# Reshaping an antibody against a halobacterial HIT family protein

The surface this antibody covers is a patchwork: a small helical face, a strand running into an acidic turn, a loop with a pair of histidines, and a second helix bearing tryptophan and arginine. It belongs to a HIT family protein from Halobacteria.

The target, possibly one domain of the protein: MSDCVFCEIVADAESAHRLYEDDRTLAVLDDAPAATGHALVVPKAHHETLTDMPGDLASAVFWTVQRVAAGIEDALDPDGVSVVQSNGAAAGQEIGHAHVHVVPRHGDDDVTVSWPDDGEVDAETARRLRDAL

The starting antibody Fv: VH: EVQLQESGPSLVKPSQTLSLTCSVTGDSKISGQFSWIRKFPGNKLEYMGYINDLDYTEYHPSLKSRISITRDTSKNQHYLQLSSVTTEDTATYYCANGPYEYWGEGTLVTVSA VL: DIVLTQSPATLSVTPGDSVSLSCRASQSIDYLLHWYQQKSHESPRLLIKYVSTSLSGIPSRFSGSGSGTDFTLSINSVETEDFGMYFCQQGQESPTTFGGGTKLEIK

Backbone model:
Amino acid sequence: MSDCVFCEIVADAESAHRLYEDDRTLAVLDDAPAATGHALVVPKAHHETLTDMPGDLASAVFWTVQRVAAGIEDALDPDGVSVVQSNGAAAGQEIGHAHVHVVPRHGDDDVTVSWPDDGEVDAETARRLRDAL
Amino acid sequence: EVQLQESGPSLVKPSQTLSLTCSVTGDSKISGQFSWIRKFPGNKLEYMGYINDLDYTEYHPSLKSRISITRDTSKNQHYLQLSSVTTEDTATYYCANGPYEYWGEGTLVTVSA
Amino acid sequence: DIVLTQSPATLSVTPGDSVSLSCRASQSIDYLLHWYQQKSHESPRLLIKYVSTSLSGIPSRFSGSGSGTDFTLSINSVETEDFGMYFCQQGQESPTTFGGGTKLEIK
Repeated sequence: MSDCVFCEIVADAESAHRLYEDDRTLAVLDDAPAATGHALVVPKAHHETLTDMPGDLASAVFWTVQRVAAGIEDALDPDGVSVVQSNGAAAGQEIGHAHVHVVPRHGDDDVTVSWPDDGEVDAETARRLRDAL
Repeated sequence: EVQLQESGPSLVKPSQTLSLTCSVTGDSKISGQFSWIRKFPGNKLEYMGYINDLDYTEYHPSLKSRISITRDTSKNQHYLQLSSVTTEDTATYYCANGPYEYWGEGTLVTVSA
Repeated sequence: DIVLTQSPATLSVTPGDSVSLSCRASQSIDYLLHWYQQKSHESPRLLIKYVSTSLSGIPSRFSGSGSGTDFTLSINSVETEDFGMYFCQQGQESPTTFGGGTKLEIK
């Protein structure tokens, strides 16, 4: 527990601006925001990635994400809202406690969430994924 | 500051449905989660379930077939229904808000023939 | 379900004694352990959240410690107002569960 900044924030051992809290989730402002109102939603129970979480906890996290996104729209009137969750270092995860970024967006902002679009569709990949689901 | 008050019948016959109301005043900005917890004779506490302000509910697995938690935002009230009660459902019933920081006063419900 | 086992079931003490109440979990609950006090004819009162974080207004004689599966609520120099039931609760897994309680009573 003491090695995880999000666990410390949940337990009130590390300070943060709290936005919403229920039995299983916490929402806070990001302390190095990409935009005004950039929030983080975390499960209180420590799980490193999305797939490590029990399904009911993942659902609870996303209900809080929805609530925070709606609150951002009401309070800040952004042009849009990005919701980003990354798992693993290759995807940009820097803290080993699952967290969802909820980021207010504006048409002229310098926030970047994009993918290249030059790949090809492979029907065998689709079959393999269906078999694994 | 949130204040919670349970209300409903104090005596219910076996096989009937127990219906309780939780009335909320002094609404808090901290949490929209409302829970029902009961305390049996012998001091055992049991979480029963909750509802949030998006109408998402979660119930204790042992009660899932018999329990319903609903709400009415215009009245600032939350409701518990527990069907097919037996004498083993005799308990003091509490509603709570937040991560269990605010509790109602509790209401004793006796299930007796 | 995660079972929380509290011991002792009853603890008889004289005001001024220091005591420790135990809560043991059937599996790791990390730091998601909370302590409640319930006096006769009152509702439960949250004392300590997340093992060791005291709520506002809780006397400093109450402290919590532990991790994983073994947790302790300590009361340094028990006062007459402290007698009653004490419960632990875990928030690690749904459904949230409570321990069976420890009754703190005057000797």

Nothing here is measured: all structures and outcomes are computed predictions. Numbering runs sequentially along each chain, rather than by an antibody scheme. Each round makes swaps in the best design so far, called the template. Antibody residues are labelled heavy-chain or light-chain, and the partners they touch belong to the target.

## Round 1: heavy-chain I30N and Y56F, light-chain Y31R

Heavy-chain I30 shares a backbone hydrogen bond with the target's E21, and heavy-chain Y56 rests on W63. Light-chain Y31 covers M1, C7, V10 and A11 and hydrogen-bonds to the K44 backbone.

Judged against the template, these swaps give diminished predicted binding. Both heavy-chain contacts survive, but light-chain R31 touches only M1. Arginine may suit this greasy patch poorly, though the swaps aren't tested separately.

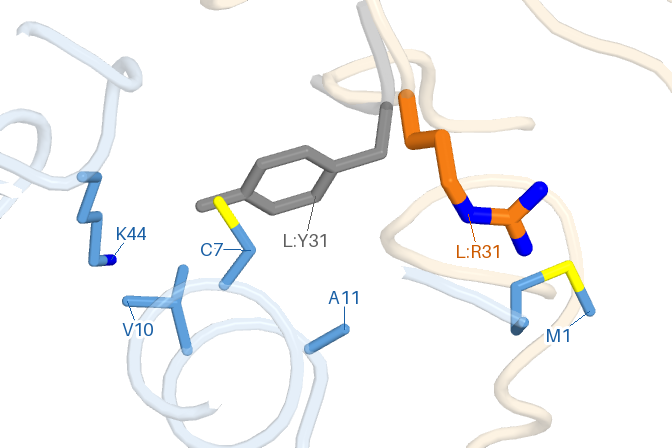
Light-chain Y31R beside target M1, C7, V10, A11 and K44, with the old side chain gray, the new one orange and target residues blue. Only one of the repeated predictions is pictured each time, with dashes for its possible hydrogen bonds; a bond that most other predictions lack is treated as absent in the text.

## Round 2: heavy-chain I30R, light-chain Y31I and Y50W

Alongside heavy-chain I30 and light-chain Y31, this round changes light-chain Y50, which lies against V10, A11 and K44 and hydrogen-bonds to E21 and K44.

The variant's predicted binding trails the template's by a wide margin, and no reliable complex emerges. Both light-chain replacements are hydrophobic, so the site may also need tyrosine's shape and hydroxyl.

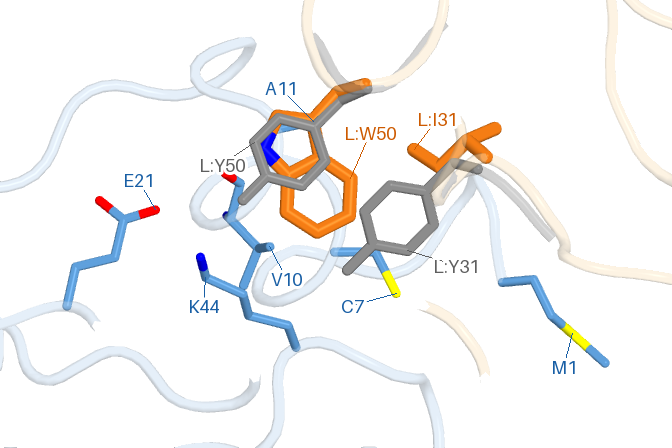
Light-chain Y50W and Y31I with target V10, A11, E21 and K44.

## Round 3: heavy-chain Q33D and Y56R, light-chain Y50D

Heavy-chain Q33 sits against D22 and D23, hydrogen-bonding to the latter's side chain and backbone. Heavy-chain Y56 meets W63, and light-chain Y50 links E21 and K44.

With these swaps, binding is expected to be far poorer. The antibody finds no convincing position. Both new aspartates would face acidic target residues, making repulsion a plausible contributor.

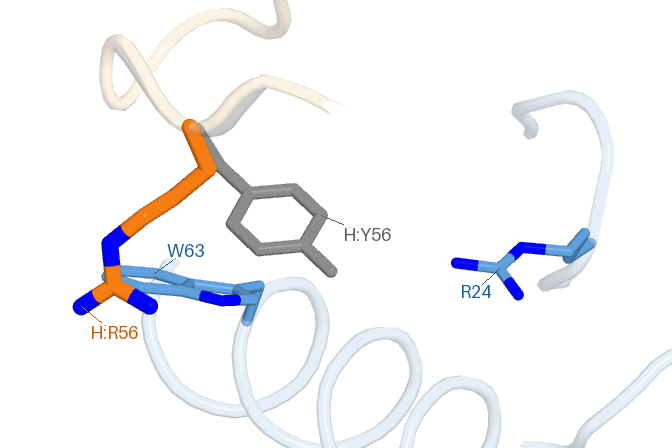
Heavy-chain Y56R laid onto the template's pose, near target R24 and W63.

## Round 4: light-chain K49L

Light-chain K49, a framework residue, forms a salt bridge with the target's D12.

Against the template, K49L reduces predicted binding. Leucine makes no lasting contact, and heavy-chain Y100 also loses its hold on D23. The charge pair probably helps seat the whole antibody.

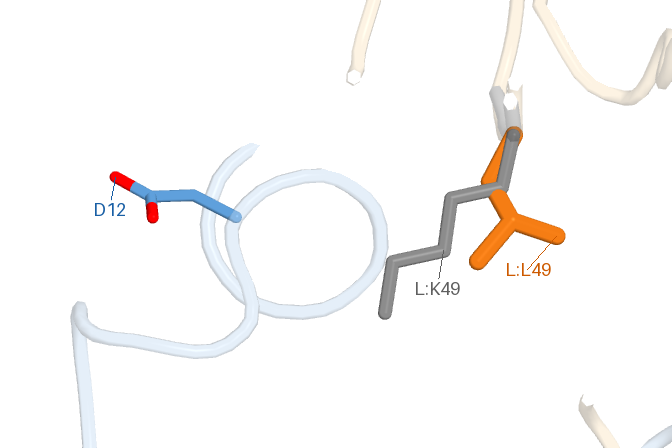
Light-chain K49L beside target D12.

## Round 5: heavy-chain I30V and Y100W, light-chain D30G

Heavy-chain I30 bonds to the E21 backbone, heavy-chain Y100 leans on and hydrogen-bonds to D23, and light-chain D30 grazes M1 and H46.

Modelled binding falls short of the template's. Valine and tryptophan only brush their partners, glycine has none, and heavy-chain Q33 loses its bond to the D23 backbone. A looser grip on the acidic turn may be responsible.

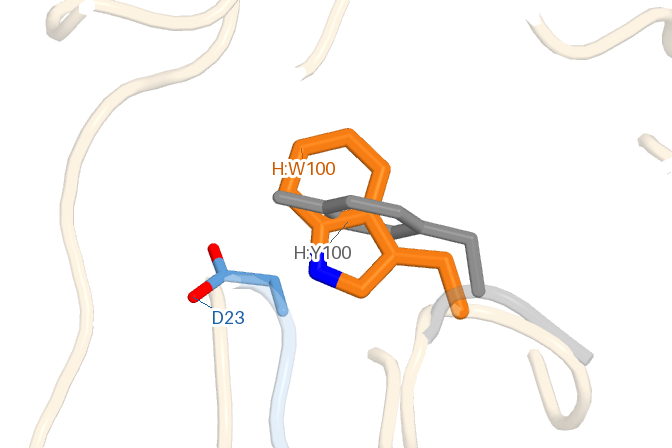
Heavy-chain Y100W beside target D23.

## Round 6: light-chain D30S

This time light-chain D30, with its faint touch on M1 and H46, changes alone.

With serine here, binding is predicted to be poorer. The new residue has no consistent partner. It may be too short, though such slight contacts hardly explain the drop.

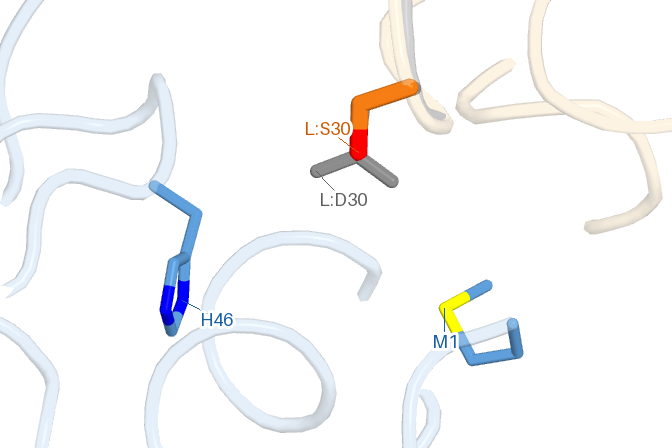
Light-chain D30S near target M1 and H46.

## Round 7: heavy-chain Y56D and P99L, light-chain Y31N

Heavy-chain Y56 rests on W63, heavy-chain P99 on D22, and light-chain Y31 on the patch around V10.

Relative to the template, predicted binding is greatly diminished. The aspartate still meets W63 and the leucine reaches E21 and D22, but heavy-chain Q33 slips off D22 and light-chain N31 merely skims A11. Losing two aromatic rings may outweigh the leucine's added reach.

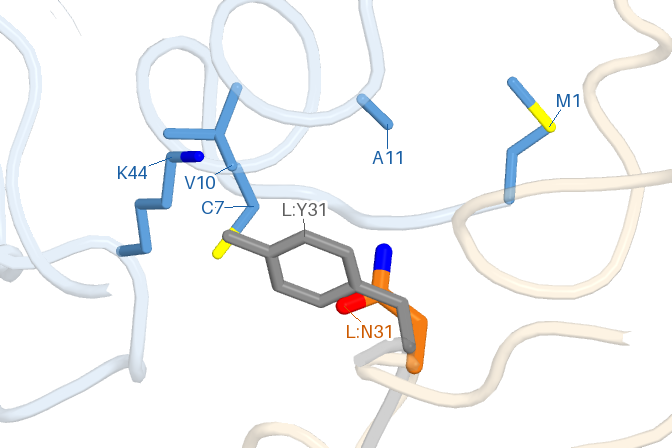
Light-chain Y31N with target M1, C7, V10, A11 and K44.

## Round 8: heavy-chain Y50T and L54F, light-chain S94Q

Heavy-chain Y50 grazes R24, heavy-chain L54 lies on W63, and light-chain S94 just reaches the target's R24 and D56.

The variant's predicted binding surpasses the template's, and it becomes the new template. Heavy-chain F54 spreads across W63, Q66 and R67, light-chain Q94 settles against R24, and heavy-chain T50 brushes D23. Broader packing probably helps, but no single swap can be credited.

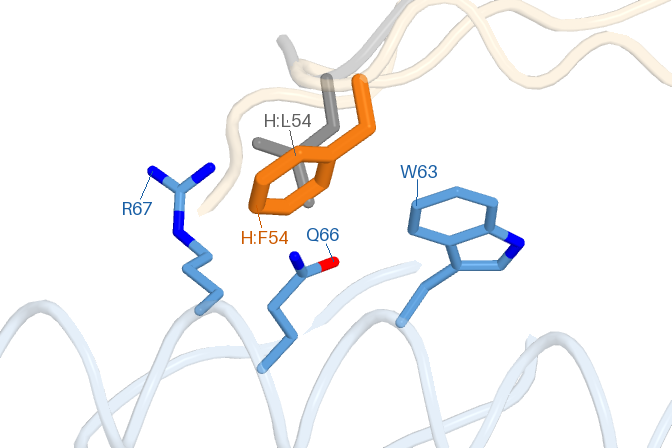
Heavy-chain L54F with target W63, Q66 and R67.

## Round 9: heavy-chain G32F and N52L, light-chain D30Q

All three original residues make only glancing contact: heavy-chain G32 with Y20 and R67, heavy-chain N52 with W63, and light-chain D30 with H46.

With these swaps, binding is expected to be better, and all three carry forward. Phenylalanine presses on Y20, leucine on W63, and glutamine on H46, also bonding to its backbone. Elsewhere, heavy-chain D53 packs against R67, heavy-chain E58 is no longer close to the like-charged target D56, and heavy-chain P99 gives up a contact with D23. Together, the swaps seem to fill gaps.

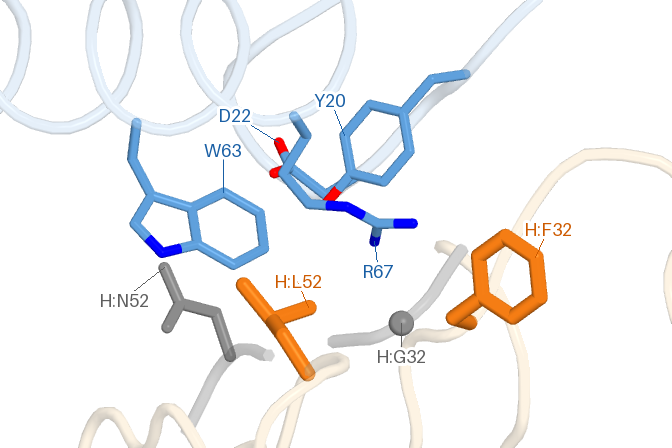
Heavy-chain G32F and N52L with target Y20, D22, W63 and R67.

## Round 10: heavy-chain F32D, light-chain L32D and T53W

Heavy-chain F32 contacts Y20, light-chain L32 sits against K44 and A45, and light-chain T53 hydrogen-bonds to the A11 backbone.

Judged against the template, predicted binding drops sharply, and the complex has no dependable arrangement. Burying two charges could be costly, and tryptophan may crowd the space beside A11.

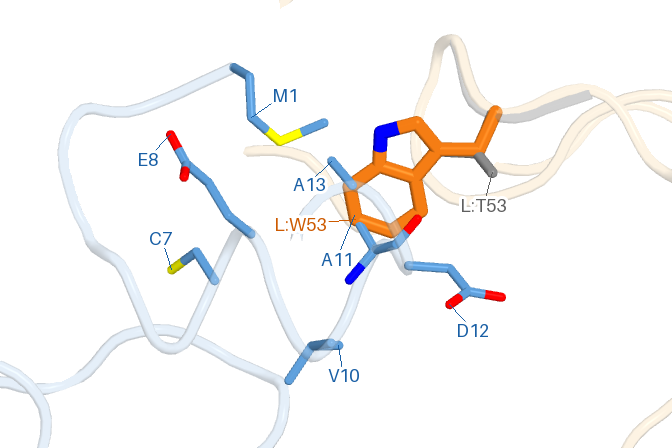
Light-chain T53W laid onto the template's pose, near target V10, A11 and D12.

## Round 11: heavy-chain I30N

In the current template, heavy-chain I30 touches L19 as well as bonding to the E21 backbone.

The variant's predicted binding resembles the template's, so the template stays. Asparagine loses L19 but still bonds to the E21 backbone, which may matter more. This suggests that round 1's loss comes from its other swaps.

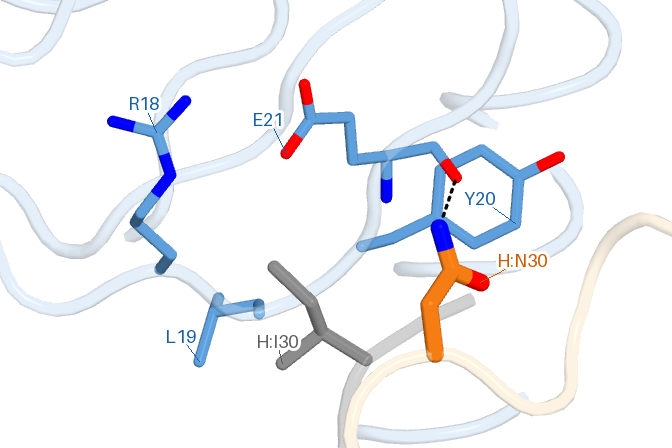
Heavy-chain I30N beside target L19, Y20 and E21.

## Round 12: heavy-chain Y100I, light-chain S52F and T53Q

Heavy-chain Y100 hydrogen-bonds to D23, light-chain S52 skims M1, and light-chain T53 bonds to the A11 backbone.

If these swaps are made, binding is expected to be poorer. Isoleucine hardly reaches D23, phenylalanine finds no regular partner, and glutamine lies against A11 and D12 without threonine's bond. The two missing hydrogen bonds are a likely cost.

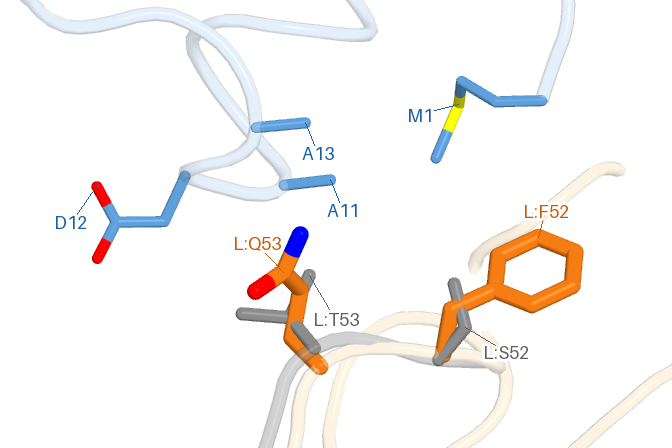
Light-chain T53Q and S52F with target M1, A11 and D12.

## Round 13: light-chain Y31W, L32T and Y50L

Light-chain Y31 and Y50 both cover V10 and A11 and hydrogen-bond to K44, while light-chain L32 contacts K44 and A45.

Against the template, these swaps greatly weaken predicted binding, leaving no trustworthy pose. Stripping both hydroxyls and reshaping all three side chains may undo a closely fitted cluster.

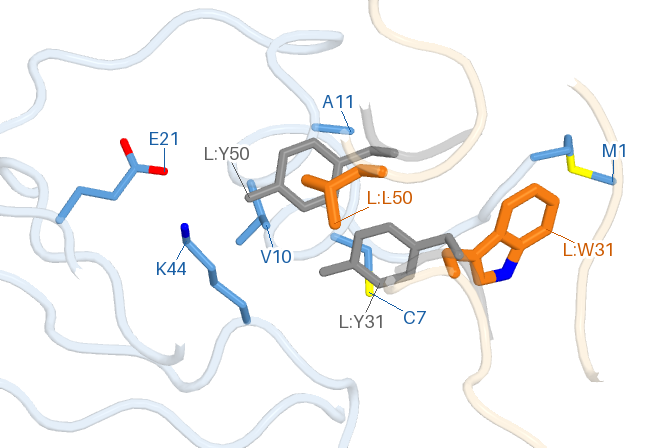
Light-chain Y50L and Y31W with target C7, V10, A11 and K44.

## Round 14: light-chain Q92Y

Light-chain Q92 lightly touches the target's A45 and H47.

Predicted binding by the Q92Y variant exceeds the template's, and the swap is kept. Tyrosine packs against A45, where its flat ring probably covers the small methyl group better than a flexible glutamine does.

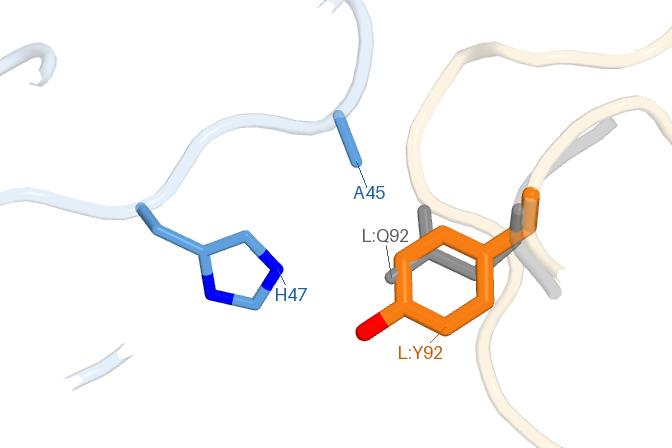
Light-chain Q92Y near target A45 and H47.

## Round 15: heavy-chain F54Y

Heavy-chain F54 now rests on the target's R67.

With F54Y, binding is expected to be comparable, and the template keeps phenylalanine. Tyrosine makes the same contact, suggesting that the ring does the work and the hydroxyl adds little.

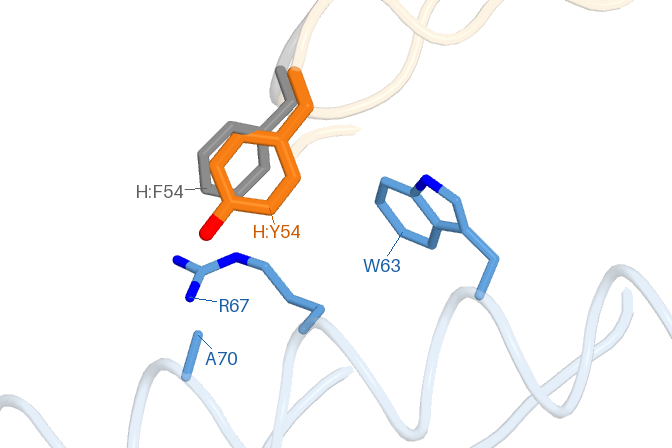
Heavy-chain F54Y with target W63, R67 and A70.

## The final design

The best design is round 14's, carrying heavy-chain G32F, Y50T, N52L and L54F with light-chain D30Q, Q92Y and S94Q. Its interface is modelled with confidence, and it is predicted to bind far better than the start.

Final sequences: VH: EVQLQESGPSLVKPSQTLSLTCSVTGDSKISFQFSWIRKFPGNKLEYMGTILDFDYTEYHPSLKSRISITRDTSKNQHYLQLSSVTTEDTATYYCANGPYEYWGEGTLVTVSA VL: DIVLTQSPATLSVTPGDSVSLSCRASQSIQYLLHWYQQKSHESPRLLIKYVSTSLSGIPSRFSGSGSGTDFTLSINSVETEDFGMYFCQQGYEQPTTFGGGTKLEIK

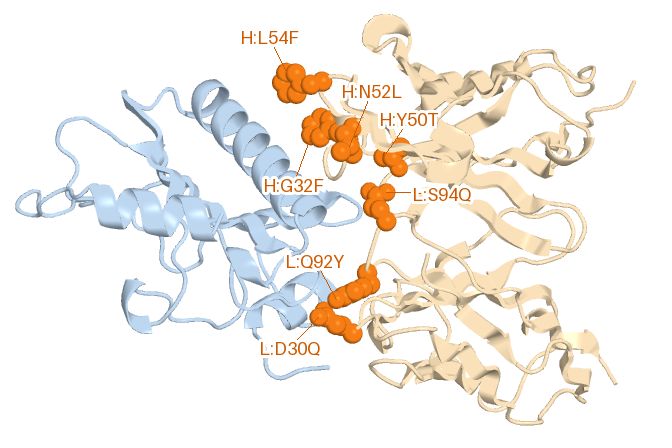
The final complex, with the target pale blue, the antibody pale orange and side chains that differ from the start as orange spheres.

## What this target wants

The predictions favor tyrosines at light-chain 31 and 50, covering the target's V10 and A11 and bonding to K44, with light-chain L32 alongside. Nearby, they favor a positive charge at light-chain 49 for D12 and threonine at light-chain 53 for the A11 backbone.

The target's acidic turn appears to want neutral hydrogen-bond donors: heavy-chain S31 for the E21 backbone, and heavy-chain Q33 and Y100 for D23. Its R67 and R24 pair with the acidic heavy-chain D53 and E58.

Predicted gains come with fuller contact at loosely touching positions. Light-chain Y92 on A45 is the one isolated example. In combination, the predictions also favor heavy-chain F32 on Y20, heavy-chain L52 beside Y56 on W63, a ring at heavy-chain 54 on R67, and glutamines at light-chain 30 and 94 for H46 and R24.

They argue against shortening light-chain 30 and removing the light-chain K49 salt bridge. Less directly, since these swaps come in groups, they discourage putting charges on packing positions, facing the acidic turn with aspartate, and replacing light-chain Y31, light-chain Y50 or heavy-chain Y100, even with tryptophan.